The target is an ECF-subfamily RNA polymerase sigma-24 subunit from Micromonosporaceae: MSDRDAAFADYFAARSDAMRGTAYLLCGDWHRAEDLVQSAFVKLYLVWNRVSRHEVLDNYVRQILIRTFLDERRRGWWRRERVGGDNVEPAAPSDSPETRLVLLRALASVAPRQRAVLVLRYWEDLSIEDVAALLDCSPGTVKSQAARGLDTLRGLLATTHSGIEMGK

The starting binder is a 118-residue nanobody: QVQLVESGGGLVQAGGSLRLSCVVSGSSFSTAFLGWYRQAPGKQRELVAAIFSGRFTDYVDSVKGRFTISKDNAKKTVYLQMNSLKPEDTADYFCNLLDTDDGVTDVWGQGTQVTVSS

Structure prediction before any mutation:
């Protein structure tokens, strides 16, 4: 294994689980999240020698991840699977997994670009300025997209689970 | 078609300053990964500085604190401000654009010579 390939394998081993978590929140489906991560890391490998420093590396992977996700949603791939009202399955009776599924379903109902903002801001804990840079928009747009996404999320969670443990 | 045109090279005395420019046409500039590379005679081309999204920068150790990469999205131009120049900075300097949005686009400019005299 070349030194280049070994360094890439080390980065993949160190970071792929975190990036899968991010992809799962975007996609709502583990299989699609794995495909997204694999696609992003294939792109990273093609350009590895130009982005190998850690300070830049995570954010470049995040950009590939987010742009690939948004391109898939723009092309209409996901629209037919998430028709509101008609395709809502009854909640399965379960303890902790049901609460997680409710949150994932609510997040999936947030518009894709607003969802990306929420995930980058609050799951990845990135600054407004970093998110604006990754999405190629203004900090004001990040703030407004986050506000709209949060309003949607609060409305869906309030109607589904009054009094659940939302402080976690 | 994507094209990159470098300018701003020349002869400068050690300790001096120079600003390189690279004008990009035919691409989605604002989200591309942009970089400056250099190649001294008999050596391989090496990274000098890189920037993406106008915020995330990377520098080779030998130029940290002396060189600054920046970009202007309105002019589709990436800059390399080179301060405190040393004779070992003498090289051909190349601009590179790398974009993975729709396949891989990896384009190089023609280069601009920087010569630092003692």
């Amino acid at each position: 294994m070349s030194d280049r390939d070994a360094a890439f394998a080390d980065y993949f081993a160190a970071r792929s689980d975190a990036m899968r978590g991010t992809a799962y929140l975007l996609c709502g489906d583990w299989h699609r999240a794995e495909d997204l991560v694999q696609s992003a890391f294939v792109k990273l490998y093609l350009v590895w020698n130009r982005v190998s420093r850690h300070e830049v590396l995570d954010n470049y992977v995040r950009q590939i991840l987010i742009r690939t996700f948004l391109d898939e949603r723009r092309r209409g791939w996901w629209r037919r699977e998430r028709v509101g009202g008609d395709n809502v399955e009854p909640a399965a009776p379960s303890d902790s997994p049901e609460t997680r599924l409710v949150l994932l379903r609510a997040l999936a109902s947030v518009a894709p670009r607003q969802r990306a903002v929420l995930v980058l801001r609050y799951w990845e804990d990135l600054s407004i300025e970093d998110v604006a840079a990754l999405l190629d928009c203004s900090p004001g747009t990040v703030k407004s997209q986050a506000a709209r996404g949060l309003d949607t999320l609060r409305g869906l969670l309030a109607t589904t689970h009054s009094g659940i443990e939302m402080g976690k | 078609q994507v094209q990159l045109v470098e300018s701003g090279g020349g002869l400068v005395q050690a300790g001096g300053s120079l600003r390189l420019s690279c004008v990009v046409s035919g691409s989605s500039f604002s989200t591309a990964f942009l970089g400056w590379y250099r190649q001294a005679p008999g050596k391989q081309r090496e990274l000098v500085a890189a920037i993406f999204s106008g915020r995330f920068t990377d520098y080779v150790d030998s130029v940290k604190g002396r060189f600054t990469i920046s970009k202007d999205n309105a002019k589709k131009t990436v800059y390399l401000q080179m301060n405190s120049l040393k004779p070992e900075d003498t090289a051909d300097y190349f601009c590179n654009l790398l974009d993975t949005d729709d396949g891989v686009t990896d384009v190089w400019g023609q280069g601009t010579q920087v010569t630092v005299s003692s």

The site spans two stretches of the target. One, from K43 to R67, mixes basic side chains with nonpolar V47 and V51 and aromatic Y60. The other places A133 and L134 among acidic E129, D130 and D136.

All structures here are modeled, so every binding effect is a prediction rather than a measurement. Numbering is sequential along each chain, with no antibody scheme, and residues belong to the binder unless marked as the target's.

## Design 1: Across the loops

Problem: Does F33→K/F52→L/Y59→L/V104→T strengthen, weaken or preserve binding?

Solution: It weakens binding, by this estimate. K33 still touches target V51 and Y60 and adds a hydrogen bond to the target's R50 backbone. However, L52 no longer reaches target L134, and position 59 loses its backbone bond to target R53. The starting design remains the current lead.

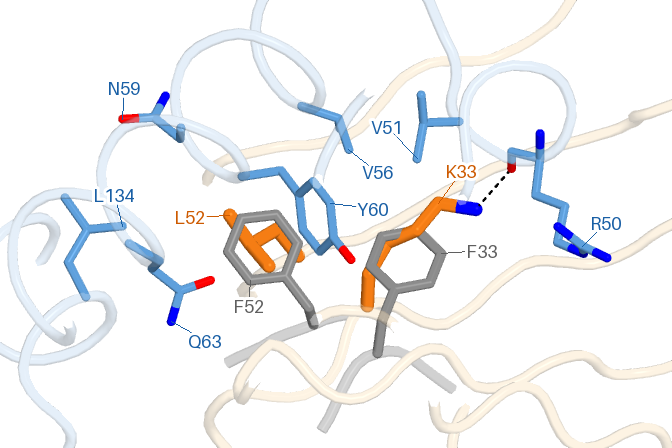
F52→L/F33→K near target R50, V51, Y60 and L134, with old side chains gray, new ones orange and target residues blue. Here and below, any dashes link polar atoms that lie close in one sampled model; some don't hold up in repeat predictions, and the text doesn't count them.

## Design 2: Within CDR2

Problem: Would S53→D/R55→Y/F56→Y/Y59→M be a gain or a loss?

Solution: A large predicted loss, with no reliable placement of the binder. The changes remove R55, which forms a salt bridge with target D130, and add an acid near that already acidic stretch. Charge mismatch is a plausible contributor.

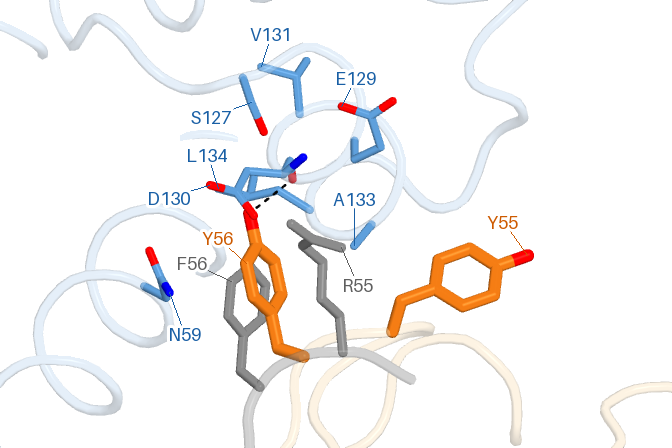
F56→Y/R55→Y with target E129, D130, A133 and L134.

## Design 3: Methionine at 52

Problem: Is F52→M likely to hurt the interaction?

Solution: No, predicted binding stays about the same. The flexible methionine keeps the ring's contacts with target N59 and Y60 while giving up target Q63 and L134, which seem dispensable here. The change is not kept.

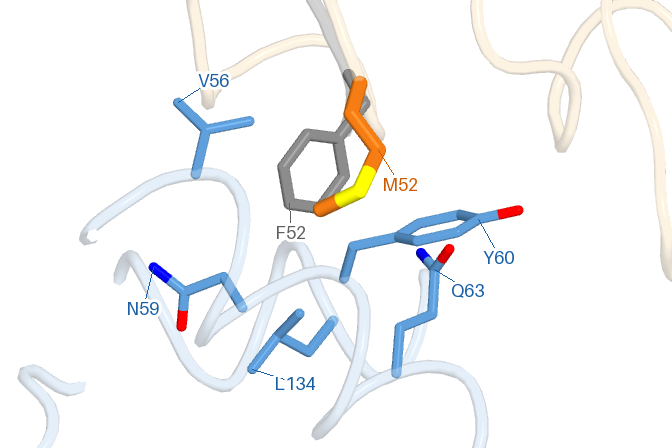
F52→M with target N59, Y60, Q63 and L134.

## Design 4: Positions 30 and 106

Problem: What is the best estimate for S30→N/D106→Y: stronger, weaker or unchanged?

Solution: Weaker, by this estimate. N30 preserves serine's hydrogen bond to target D136. Y106 rests against target R50 and hydrogen-bonds to it, but a neutral ring cannot reproduce aspartate's salt bridge, which may account for the decline.

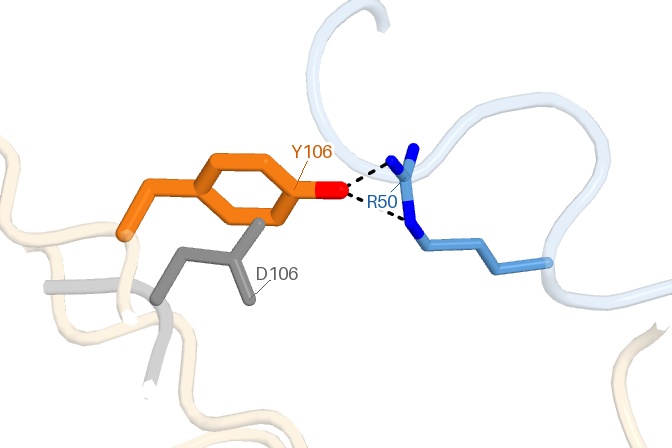
D106→Y with target R50.

## Design 5: Positions 54 and 105

Problem: Would G54→R/T105→I bring a gain or a loss?

Solution: A predicted gain, and this becomes the current lead. Where glycine has no lasting contact, R54 forms a salt bridge with target D136, lies against target A133 and hydrogen-bonds to the backbone of target A132 and C137. Position 105 stays out of the interface, so the long, positive arginine is the likelier contributor.

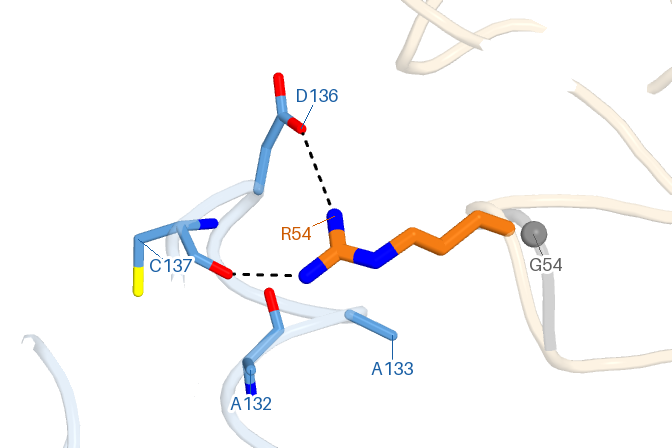
G54→R with target A132, A133, D136 and C137.

## Design 6: Methionine alongside R54

Problem: Is F52→M likely to hurt in this background?

Solution: Yes, it is predicted to hurt badly. M52 keeps target N59 and Y60 and adds target Q63. Elsewhere, though, framework L47 leaves target R50 and V51, and R54 loses its bond to target A132. The previously neutral swap now appears to disturb how other residues sit.

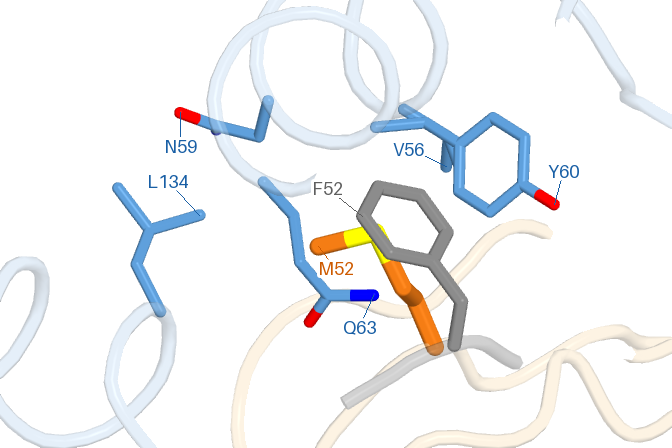
F52→M with target V56, N59, Y60 and Q63.

## Design 7: Replacing two rings

Problem: Does F33→L/F52→M strengthen, weaken or preserve binding?

Solution: It weakens binding in the model. The smaller L33 retains target V51 and Y60 but misses target V47 and R50. M52 again adds target Q63, and the L47 and R54 losses of design 6 recur. New contacts, including a T31 backbone bond to target Q63, apparently fail to compensate.

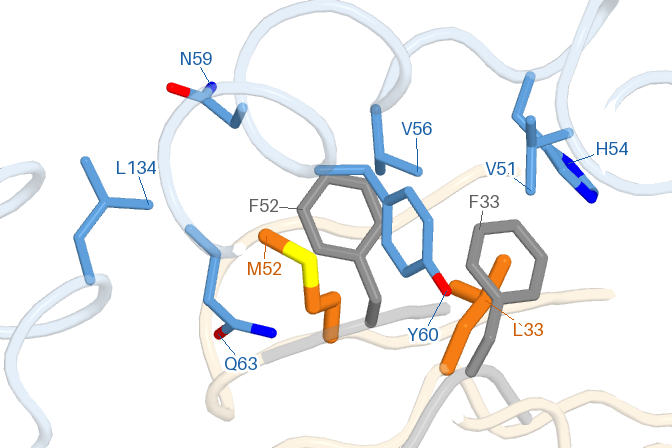
F33→L/F52→M with target V51, N59, Y60 and Q63.

## Design 8: Small polar side chains

Problem: Would F52→N/Y59→T be a gain or a loss?

Solution: A large predicted loss, and the model settles on no trustworthy complex. Short, polar asparagine probably substitutes poorly for a ring lying against target N59 and Y60. Y59 bonds to target S52 through its backbone, so that replacement is harder to interpret.

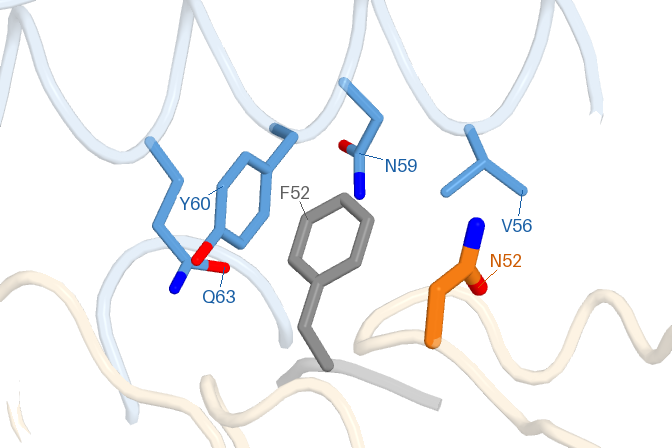
F52→N with target V56, N59, Y60 and Q63.

## Design 9: A hydroxyl and an amide

Problem: Is F56→Y/D58→Q likely to hurt the interaction?

Solution: Yes, the prediction is that it does. Y56 hydrogen-bonds to target N59 and D130 but gives up phenylalanine's nonpolar contacts with target A133 and L134. Q58 only grazes target R53, losing aspartate's salt bridge and hydrogen bonds along that loop. Either change could be responsible.

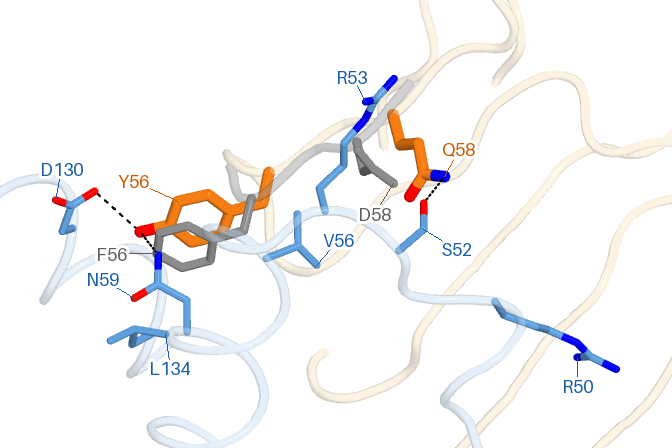
F56→Y/D58→Q with target S52, R53, N59, D130 and L134.

## Design 10: Around the interface

Problem: Does T31→N/R54→T/D58→Y/L98→G leave binding stronger, weaker or unchanged?

Solution: Far weaker, by this estimate, with no dependable bound arrangement. The changes remove the charges pairing R54 with target D136 and D58 with target R53, along with the leucine covering target V47 and R50. Their individual costs cannot be separated.

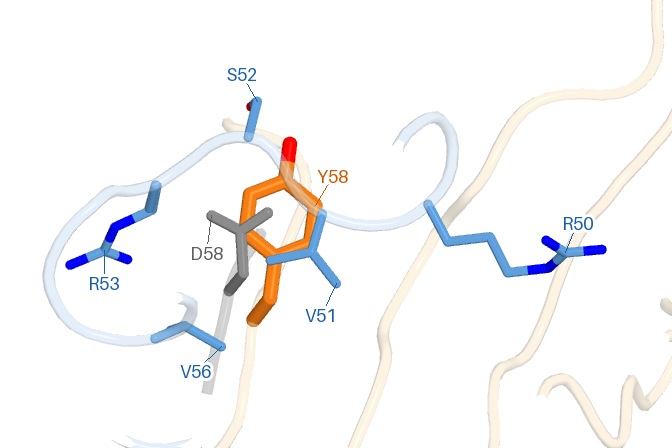
D58→Y with target R50, V51, S52 and R53.

## Design 11: Charges in CDR3

Problem: Would T31→S/T57→S/N96→K/D101→R be a gain or a loss?

Solution: A large computed loss, leaving the binder's position uncertain. In the current lead, N96 hydrogen-bonds to target R50 and D101 forms a salt bridge with target R67. Putting positive charges opposite those arginines plausibly turns attraction into repulsion.

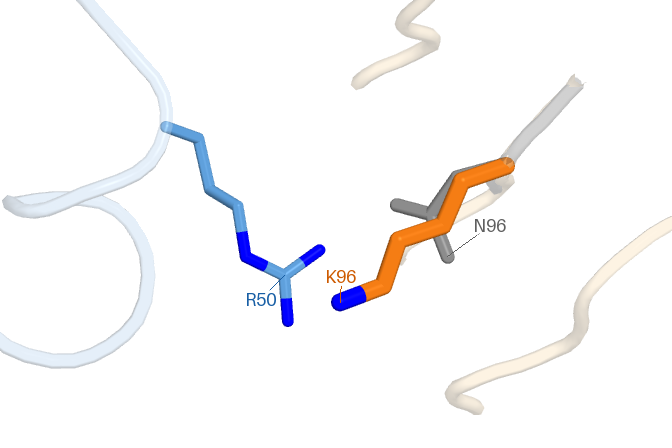
N96→K with target R50, with the variant laid onto the earlier design's pose.

## Design 12: CDR1 and CDR2 together

Problem: Is F33→L/F52→M/S53→A/R54→N likely to hurt?

Solution: No, it is predicted to help, and it becomes the current lead. L33 touches target V47 and V51, M52 adds target Q63, and A53 stays against target A133 without serine's hydrogen bond. T57 gains a backbone bond to target R53, yet N54 loses all of arginine's contacts. The contacts do not readily explain the improvement.

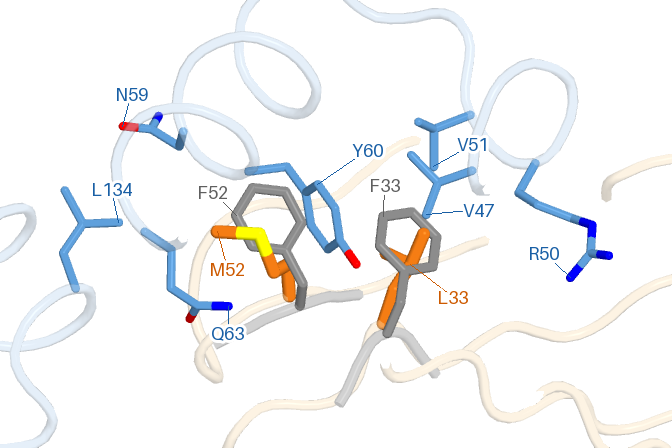
F33→L/F52→M with target V47, V51, N59, Y60 and Q63.

## Design 13: Positions 52 and 54

Problem: Does M52→L/N54→R strengthen, weaken or preserve binding?

Solution: It strengthens binding, by this estimate, and both changes join the current lead. R54 recovers the salt bridge to target D136 and the bonds to the backbone of target A132 and C137. L52 drops target Q63 but stays against target N59 and Y60. The restored polar contacts are a likely reason, though leucine may contribute.

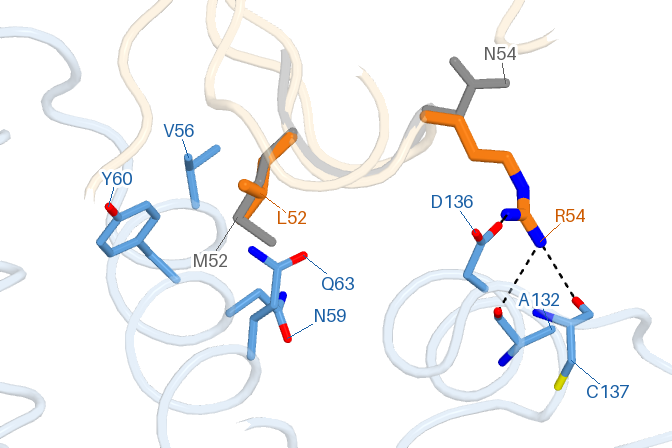
M52→L/N54→R with target N59, Y60, A132, D136 and C137.

## Design 14: CDR2 and CDR3 together

Problem: Would L52→Y/R54→S/T100→N/V104→I be a gain or a loss?

Solution: A large predicted loss. Y52 gains a hydrogen bond to target Q63 but leaves target N59, and S54 makes none of arginine's contacts. N100 keeps its bond to target Y60 but loses target K43 and L46, while I104 still touches target L46. Since design 12 improves without R54, the damage may be cumulative.

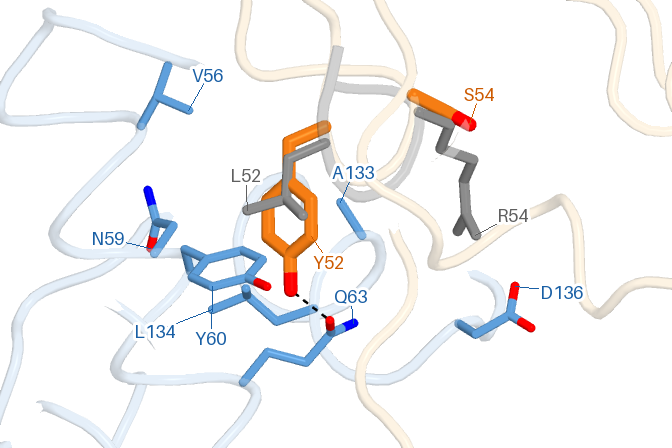
L52→Y/R54→S with target N59, Y60, Q63 and D136.

## Design 15: Two aspartates

Problem: Is S30→D/A53→D likely to hurt the interaction?

Solution: Yes, severely, according to the model. Where serine only brushes target D136, D30 brings a like charge close to it. D53 gains a hydrogen bond to target Q63 but sits against target A133 in the acidic stretch, and R54 loses its bond to target A132. Repulsion is a reasonable explanation.

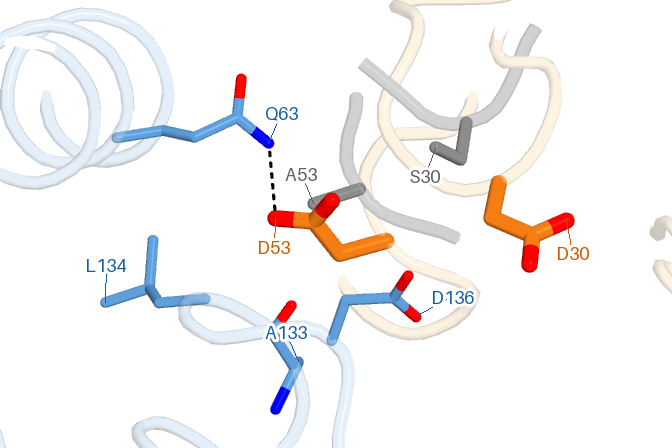
A53→D/S30→D with target Q63, A133 and D136.

## Design 16: Glutamine at 58

Problem: Does D58→Q alone strengthen, weaken or preserve binding?

Solution: It strengthens predicted binding and enters the current lead. Q58 keeps aspartate's contacts with target V51 and R53 and its bonds to that loop's backbone, then adds a hydrogen bond to target S52. The longer amide can both donate and accept hydrogen bonds, which may suit this loop. Unlike in design 9, F56 stays in place and D58 has no salt bridge to lose.

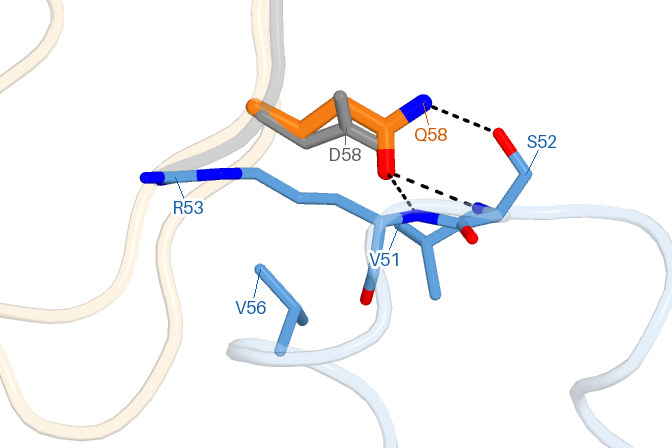
D58→Q with target V51, S52, R53 and V56.

## Design 17: Glycine at 30

Problem: Would S30→G be a gain or a loss?

Solution: Neither one, in the model, so the current lead keeps serine. A glancing contact with target D136 gives way to an equally faint one with target Q63, suggesting that this side chain contributes little here.

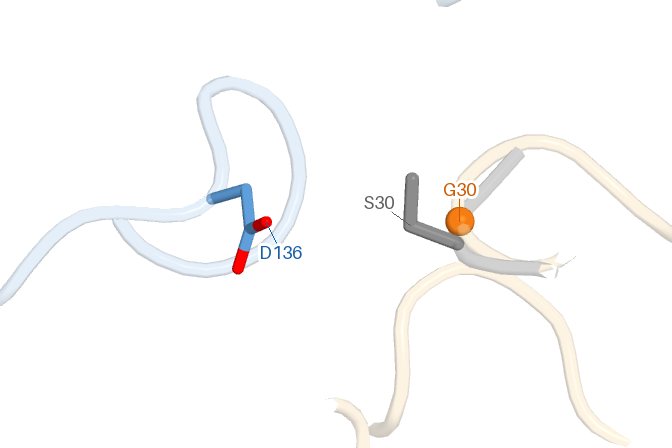
S30→G with target D136.

## Design 18: Positions 56 and 57

Problem: Is F56→V/T57→N likely to hurt the interaction?

Solution: Yes, the predicted harm is large. V56 touches target V56 and N59 but loses the ring's reach to target D130, A133 and L134. N57 loses the backbone bond to target R53, and both A53 and R54 come away from target A133. Valine is probably too short to span the site, although the change at 57 may share the blame.

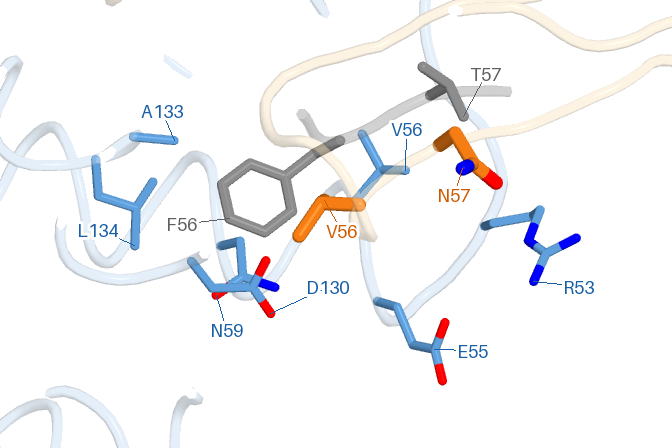
F56→V/T57→N with target R53, N59, D130, A133 and L134.

## What this target wants

The best binder overall is design 16, with far better predicted binding than the start: QVQLVESGGGLVQAGGSLRLSCVVSGSSFSTALLGWYRQAPGKQRELVAAILARRFTQYVDSVKGRFTISKDNAKKTVYLQMNSLKPEDTADYFCNLLDTDDGVIDVWGQGTQVTVSS

It carries F33→L/F52→L/S53→A/G54→R/D58→Q/T105→I, and its interface is modeled with confidence.

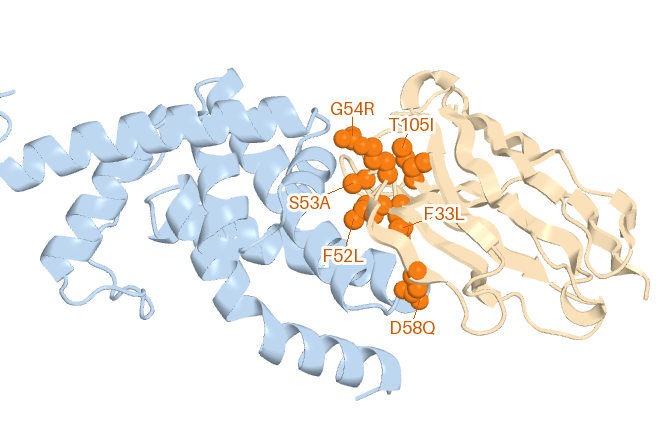
The whole final complex, with the target pale blue, the binder pale orange and side chains that differ from the start as orange spheres.

The predictions favor a binder that matches the charge of each side of the site. R54 and R55 pair with target D136 and D130, while D101 and D106 pair with target R67 and R50. Neutral N96 also hydrogen-bonds to target R50.

Between these charges, they favor nonpolar packing. F56 spans both stretches, from target N59 to target A133 and L134, with small A53 alongside. Leucines at 33, 52 and 98 cover target V51, Y60 and V47, respectively. Neutral polar residues complete the interface: Q58 and the T57 backbone hold the target's S52–R53 loop, and T100 bonds to target Y60.

The predictions disfavor designs with acids at 30 and 53, positive charges at 96 and 101, tyrosine at 106, asparagine or tyrosine at 52, or valine or tyrosine at 56. These warnings all come from combined changes, so none convicts a single residue. Background matters too: F52→M and D58→Q each fare differently in different company, so choose these side chains together with their neighbors.